User: The target is a BON domain-containing protein from a Planctomycetaceae bacterium.

Target sequence: MTQGLQMESAPRLSSHEQQAIQAASEAVLSSNSHLLNEPVFCSFRDGIIILTGRVRSFYKKQIAQTIVAEIAGVQQVVNQIEVDGSH

Starting nanobody, numbered sequentially: QVQLQESGGGLVQAGGSLRLSCAASGRNFIILIMGWYRQAPGKERELVATIPAVGDIYYADSVRGRFTIARDNAKNTVYLQMNSLNPEDTAVYYCNALVYSLVGRRIERYWGQGTQVTVSS

This is the structural model for those sequences.
Amino acid sequence: MTQGLQMESAPRLSSHEQQAIQAASEAVLSSNSHLLNEPVFCSFRDGIIILTGRVRSFYKKQIAQTIVAEIAGVQQVVNQIEVDGSH
Amino acid sequence: QVQLQESGGGLVQAGGSLRLSCAASGRNFIILIMGWYRQAPGKERELVATIPAVGDIYYADSVRGRFTIARDNAKNTVYLQMNSLNPEDTAVYYCNALVYSLVGRRIERYWGQGTQVTVSS
């Protein structure tokens, strides 16, 4: 007998739950050493993460996408980060 | 997989206090949000309070100012301090966790068995 176990896979999420996942995604982005001091933002809704902001290289844009693609419940990443300047 | 175990329910007189606890156990998951729901006889289950790993604590309007949710990360345990209880708080209180499963690579929601809180007038 499984005491205390009731599980829903792919559950419906309330707006505050979606905001919490978004906040967690932002924390993962802001703590990445390659993205320090790079203004990168995300929003999460219904399995879709939209990345926005401005980074200094295409490499940093791809790091942001790779990080969020591994987050729970993400089915699609729309990467709208702008690459600003060549350094 | 995750198991949630509630404790701390019971019978209390109006104006009194109770503290509920919910311990999460298991492996291969990251807790995103923990919280409490309640269900009174004949009513739908309603959200009481949530505490996310990152972001703001949420309280239902009916409990704001009277209930406080807190977390002990070292024990993977969430607490609900319930003060100024009234008979309308009588319900089964369920612990709830929204987690990221490292094995399934997906969001999963878990519920505890529930603990009865009864507030007498």

Advisor: All structures and binding outcomes here are predictions from computed complexes, not measurements.

User: The first candidate changes binder V to N at position 54 and R to H at position 109. V54, in CDR2, touches target A23 and A24. R109, in CDR3, contacts target P11, hydrogen-bonds to the E8 and R12 backbones, and forms salt bridges with E8 and E17. What would you expect?

Advisor: Likely weaker binding, so the parent sequence stays. No reliable pose emerges. Histidine lacks arginine's reach and steady charge, a possible cause, though either substitution could be responsible.

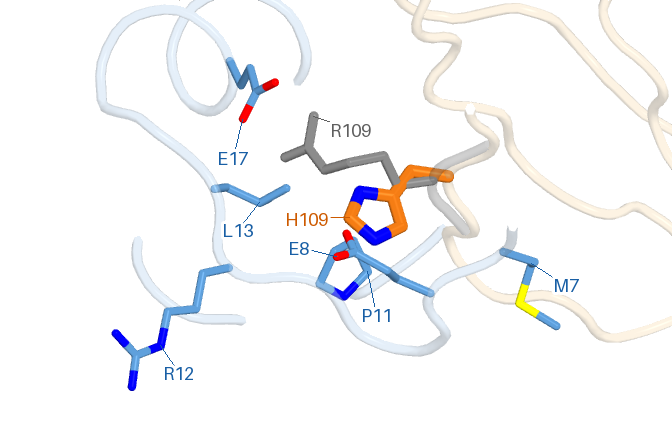
R to H at position 109, overlaid on the earlier pose near target E8 and E17, with the old side chain gray, the new orange and the target blue. These views use one predicted model apiece and draw its polar contacts as dashes; the discussion ignores those that don't recur across predictions.

User: In CDR3, Y100 touches target A72 and E108 touches target M7. Do Y to Q at position 100 and E to Y at position 108 raise binding?

Advisor: They are predicted to, and both carry forward. Q100 hydrogen-bonds to the target backbone at G73 and V74, Y108 covers target M7 and S9, and binder R105 gains a bond to target A69's backbone. An amide plausibly suits that exposed loop and a ring suits methionine, but their contributions are inseparable.

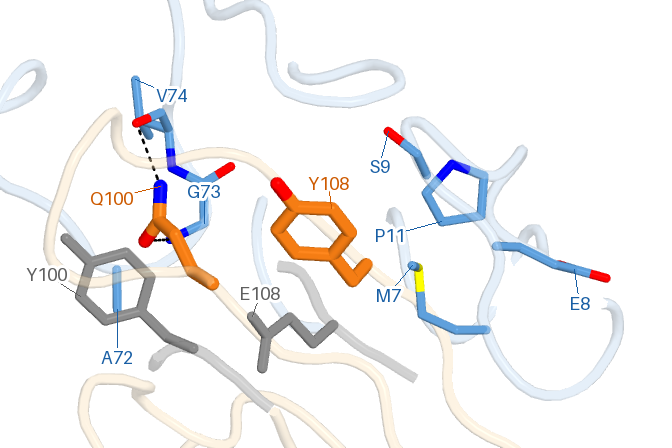
Y to Q at position 100 and E to Y at position 108, with target M7, S9, G73 and V74.

User: R105, in CDR3, hydrogen-bonds to the target backbone at A69, I71 and V74. Is R to F at position 105 an improvement?

Advisor: No, a predicted regression, with no dependable pose. Phenylalanine cannot donate side-chain hydrogen bonds, which this helix end and loop probably need.

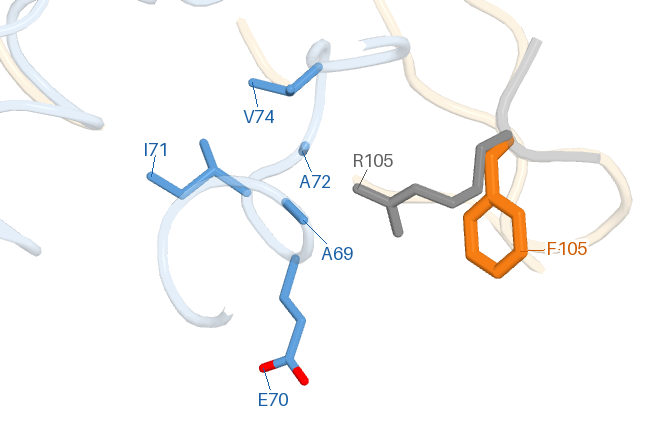
R to F at position 105, with target A69, I71 and V74.

User: L98, in CDR3, rests against target L13. Does L to V at position 98 gain or lose affinity?

Advisor: It loses predicted affinity. V98 still meets target L13, and binder Y37 gains a hydrogen bond to target E17, so the contacts don't explain the loss. The shorter side chain may fill the space less well.

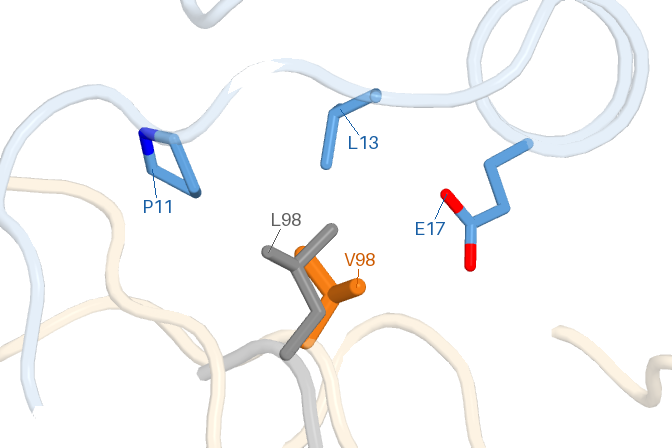
L to V at position 98, with target L13 and E17.

User: Consider R to I at position 105 with I to Q at position 107. R105 has those backbone bonds, while I107, also in CDR3, pairs backbones with target A10 and touches P11, G73 and Q75. Is affinity better than the parent sequence's?

Advisor: No, predicted affinity is far poorer, and the pose is uncertain. Losing arginine's bonds and making a hydrophobic contact polar could both contribute.

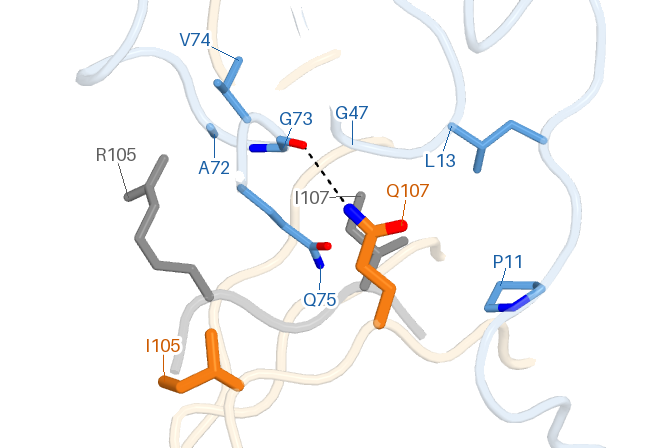
R to I at position 105 and I to Q at position 107, with target P11, G73, V74 and Q75.

User: P52, in CDR2, touches target A20, and I107 sits by target P11, G73 and Q75. What should I expect from P to I at position 52 with I to L at position 107?

Advisor: Probably stronger binding, and both join the parent sequence. I52 still touches target A20. L107 keeps the target A10, P11 and G73 contacts and adds a hydrogen bond from its backbone to Q75. Leucine's shape may seat the strand better, though neither substitution is isolated.

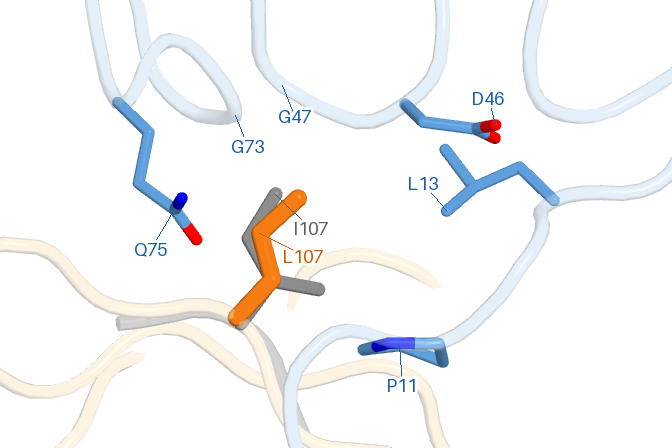
I to L at position 107, with target P11, G73 and Q75.

User: Y58, in CDR2, lies against target H16, and R109 bonds to target E8, R12 and E17. Say whether Y to F at position 58 with R to I at position 109 raises binding.

Advisor: It doesn't; predicted binding falls sharply, and no pose is convincing. Isoleucine cannot form the salt bridge to target E17, a plausible cause, but tyrosine's lost hydroxyl may matter too.

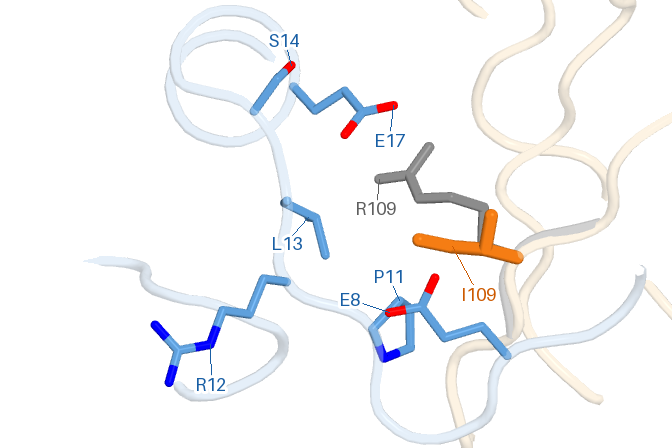
R to I at position 109, overlaid on the earlier pose near target E8, R12 and E17.

User: I33, in CDR1, touches target E17. Does I to A at position 33 improve binding?

Advisor: Yes, a predicted improvement, and it is kept. A33 still touches target E17, while binder L32 now reaches target G73 and binder I52 reaches target H16 and E17. Less bulk seems to let the neighbors settle closer.

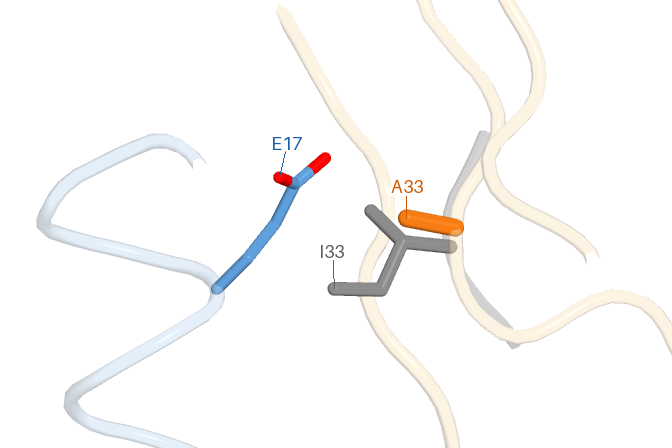
I to A at position 33, with target E17.

User: L98 now contacts target L13 and E17. Is affinity gained or lost with L to G at position 98?

Advisor: Much predicted affinity is lost, and the pose becomes unreliable. Alongside valine's smaller loss, this suggests the position needs leucine's hydrophobic bulk.

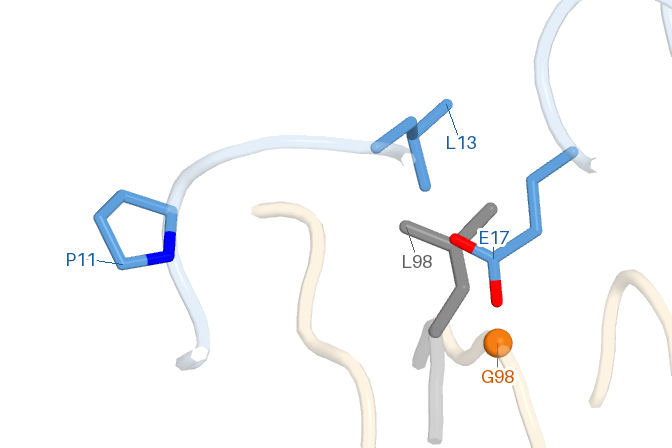
L to G at position 98, with target L13 and E17.

User: L107 touches target P11 and G73, and its backbone bonds to A10 and Q75. Does L to A at position 107 give better affinity?

Advisor: No, far poorer predicted affinity. Its backbone bonds survive, but the packing disappears, as does binder W111's hydrogen bond to target E8. Backbone pairing apparently needs a side chain filling this site too.

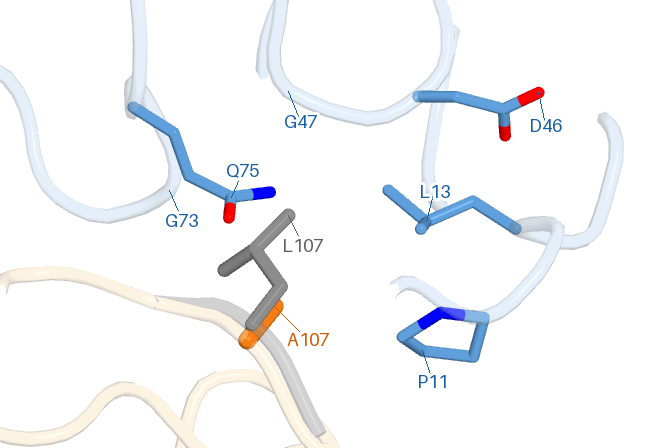
L to A at position 107, with target P11, G73 and Q75.

User: Y110, in CDR3, leans on target M7. What would you expect from Y to L at position 110?

Advisor: Expect roughly unchanged binding, so the parent sequence keeps tyrosine. L110 also contacts target M7, suggesting a nonpolar surface suffices without a ring.

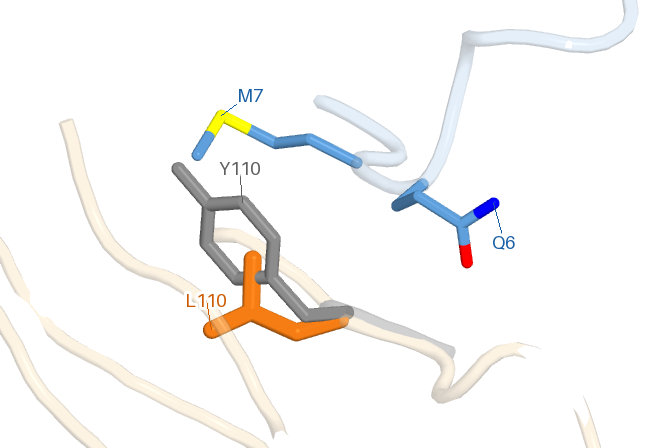
Y to L at position 110, with target Q6 and M7.

User: V54 now has no lasting target contact. Does V to N at position 54, alone, raise binding?

Advisor: It does in the prediction, and it carries forward. N54 only grazes target A20, which hardly explains the gain. This casts suspicion on H109 in the first candidate, although the parent sequence has since changed.

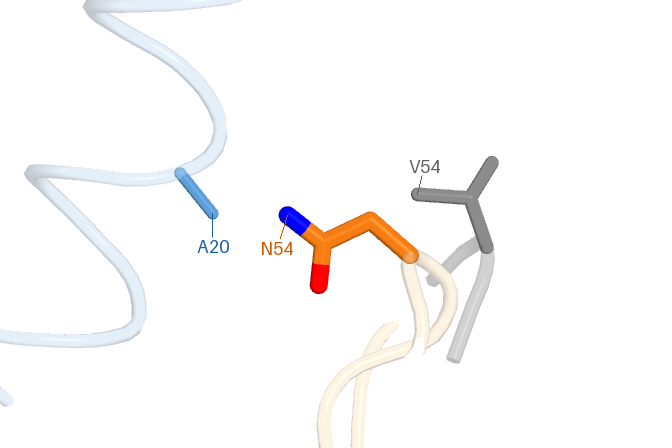
V to N at position 54, with target A20.

User: S101, in CDR3, makes no consistent target contact. Is S to D at position 101 an improvement?

Advisor: No, a large predicted regression. D101 makes none either, so contacts offer no explanation. The charge might disturb the loop carrying binder Q100 and R105.

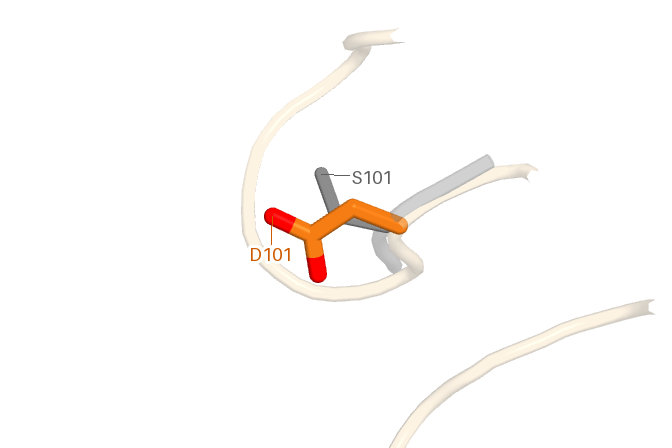
S to D at position 101, with the old binder overlaid on the new pose and no target residue close enough to draw.

User: Y58 sits against target H16. Does Y to D at position 58 gain or lose affinity?

Advisor: It loses heavily in the prediction. D58 still touches target H16, binder T50 bonds to it, and binder I52 picks up target Q19 and A20. However, binder L32 leaves target A72 and G73, and binder A33 leaves target E17. Tyrosine may help position the whole binding face.

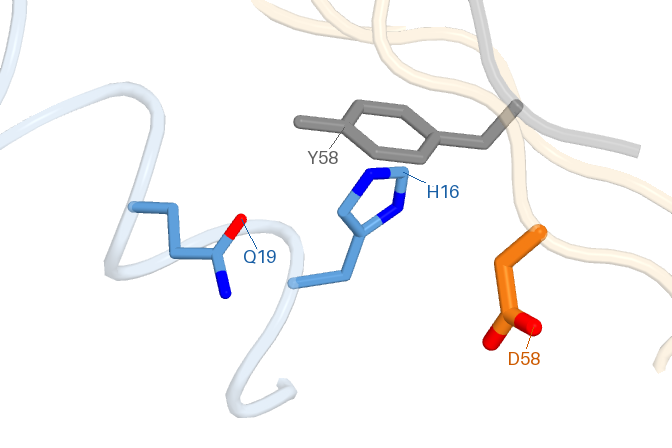
Y to D at position 58, with target H16 and Q19.

User: L107 packs against target P11, L13 and G73, and R109 retains its bonds to target E8, R12 and E17. Do L to V at position 107 and R to Y at position 109 give better affinity?

Advisor: No, predicted affinity is much poorer, with no trustworthy pose. Valine's shorter reach and the loss of arginine's charge are both plausible causes.

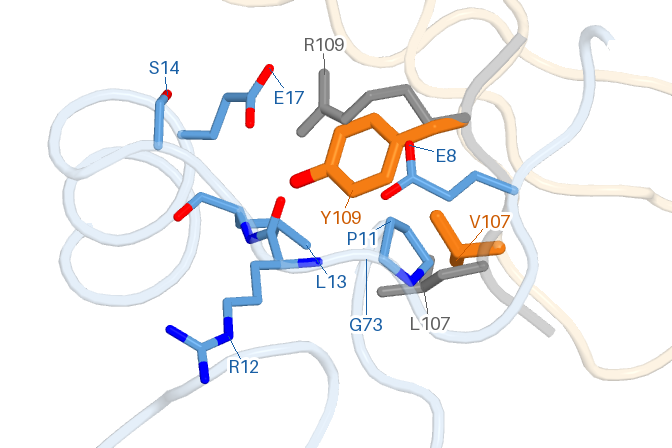
L to V at position 107 and R to Y at position 109, overlaid on the earlier pose near target P11, L13 and E17.

User: Y110 still touches target M7. What should I expect from Y to E at position 110?

Advisor: Weaker binding, most likely. E110 holds no steady contact, binder Y108 loses target M7 and S9, and binder L107 loses its backbone bond to target A10. Since leucine is tolerated, replacing nonpolar surface with charge probably loosens the strand pairing.

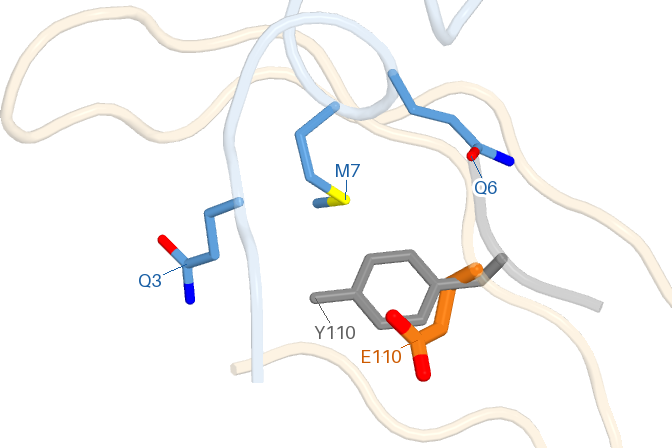
Y to E at position 110, with target Q3, Q6 and M7.

User: Which design is best overall, and what does this target want?

Advisor: The best design is: QVQLQESGGGLVQAGGSLRLSCAASGRNFIILAMGWYRQAPGKERELVATIIANGDIYYADSVRGRFTIARDNAKNTVYLQMNSLNPEDTAVYYCNALVQSLVGRRLYRYWGQGTQVTVSS

It carries A33, I52, N54, Q100, L107 and Y108, and is predicted to bind far better than the start, with a confidently modeled interface.

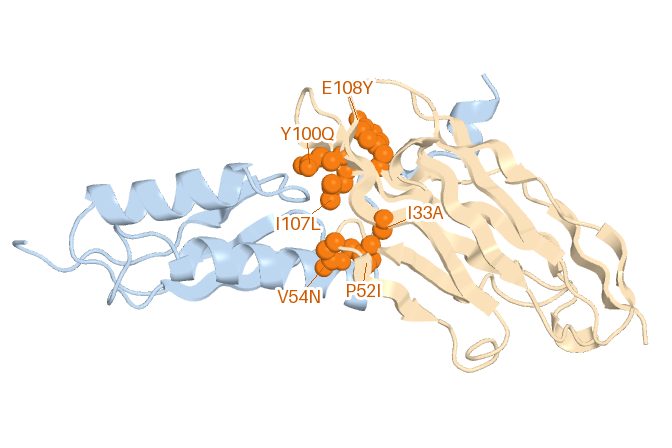
The final complex, with the target pale blue, the binder pale orange and side chains differing from the start as orange spheres.

The predictions favor a binder strand whose residues 107, 109 and 111 pair backbones with target A10, E8 and Q6. They favor leucine at binder positions 98 and 107, around target L13 and P11, and nonpolar surface at 108 and 110 against target M7. Binder Q100 and R105 supply hydrogen-bond donors to the target backbone between A69 and V74. Binder R109 answers target E17's charge, though it is never replaced alone. Along the target helix, the predictions favor Y58 against target H16 and a small residue at binder position 33.

They disfavor shrinking binder positions 98 or 107, replacing either arginine, and placing acidic side chains at 58, 101 or 110.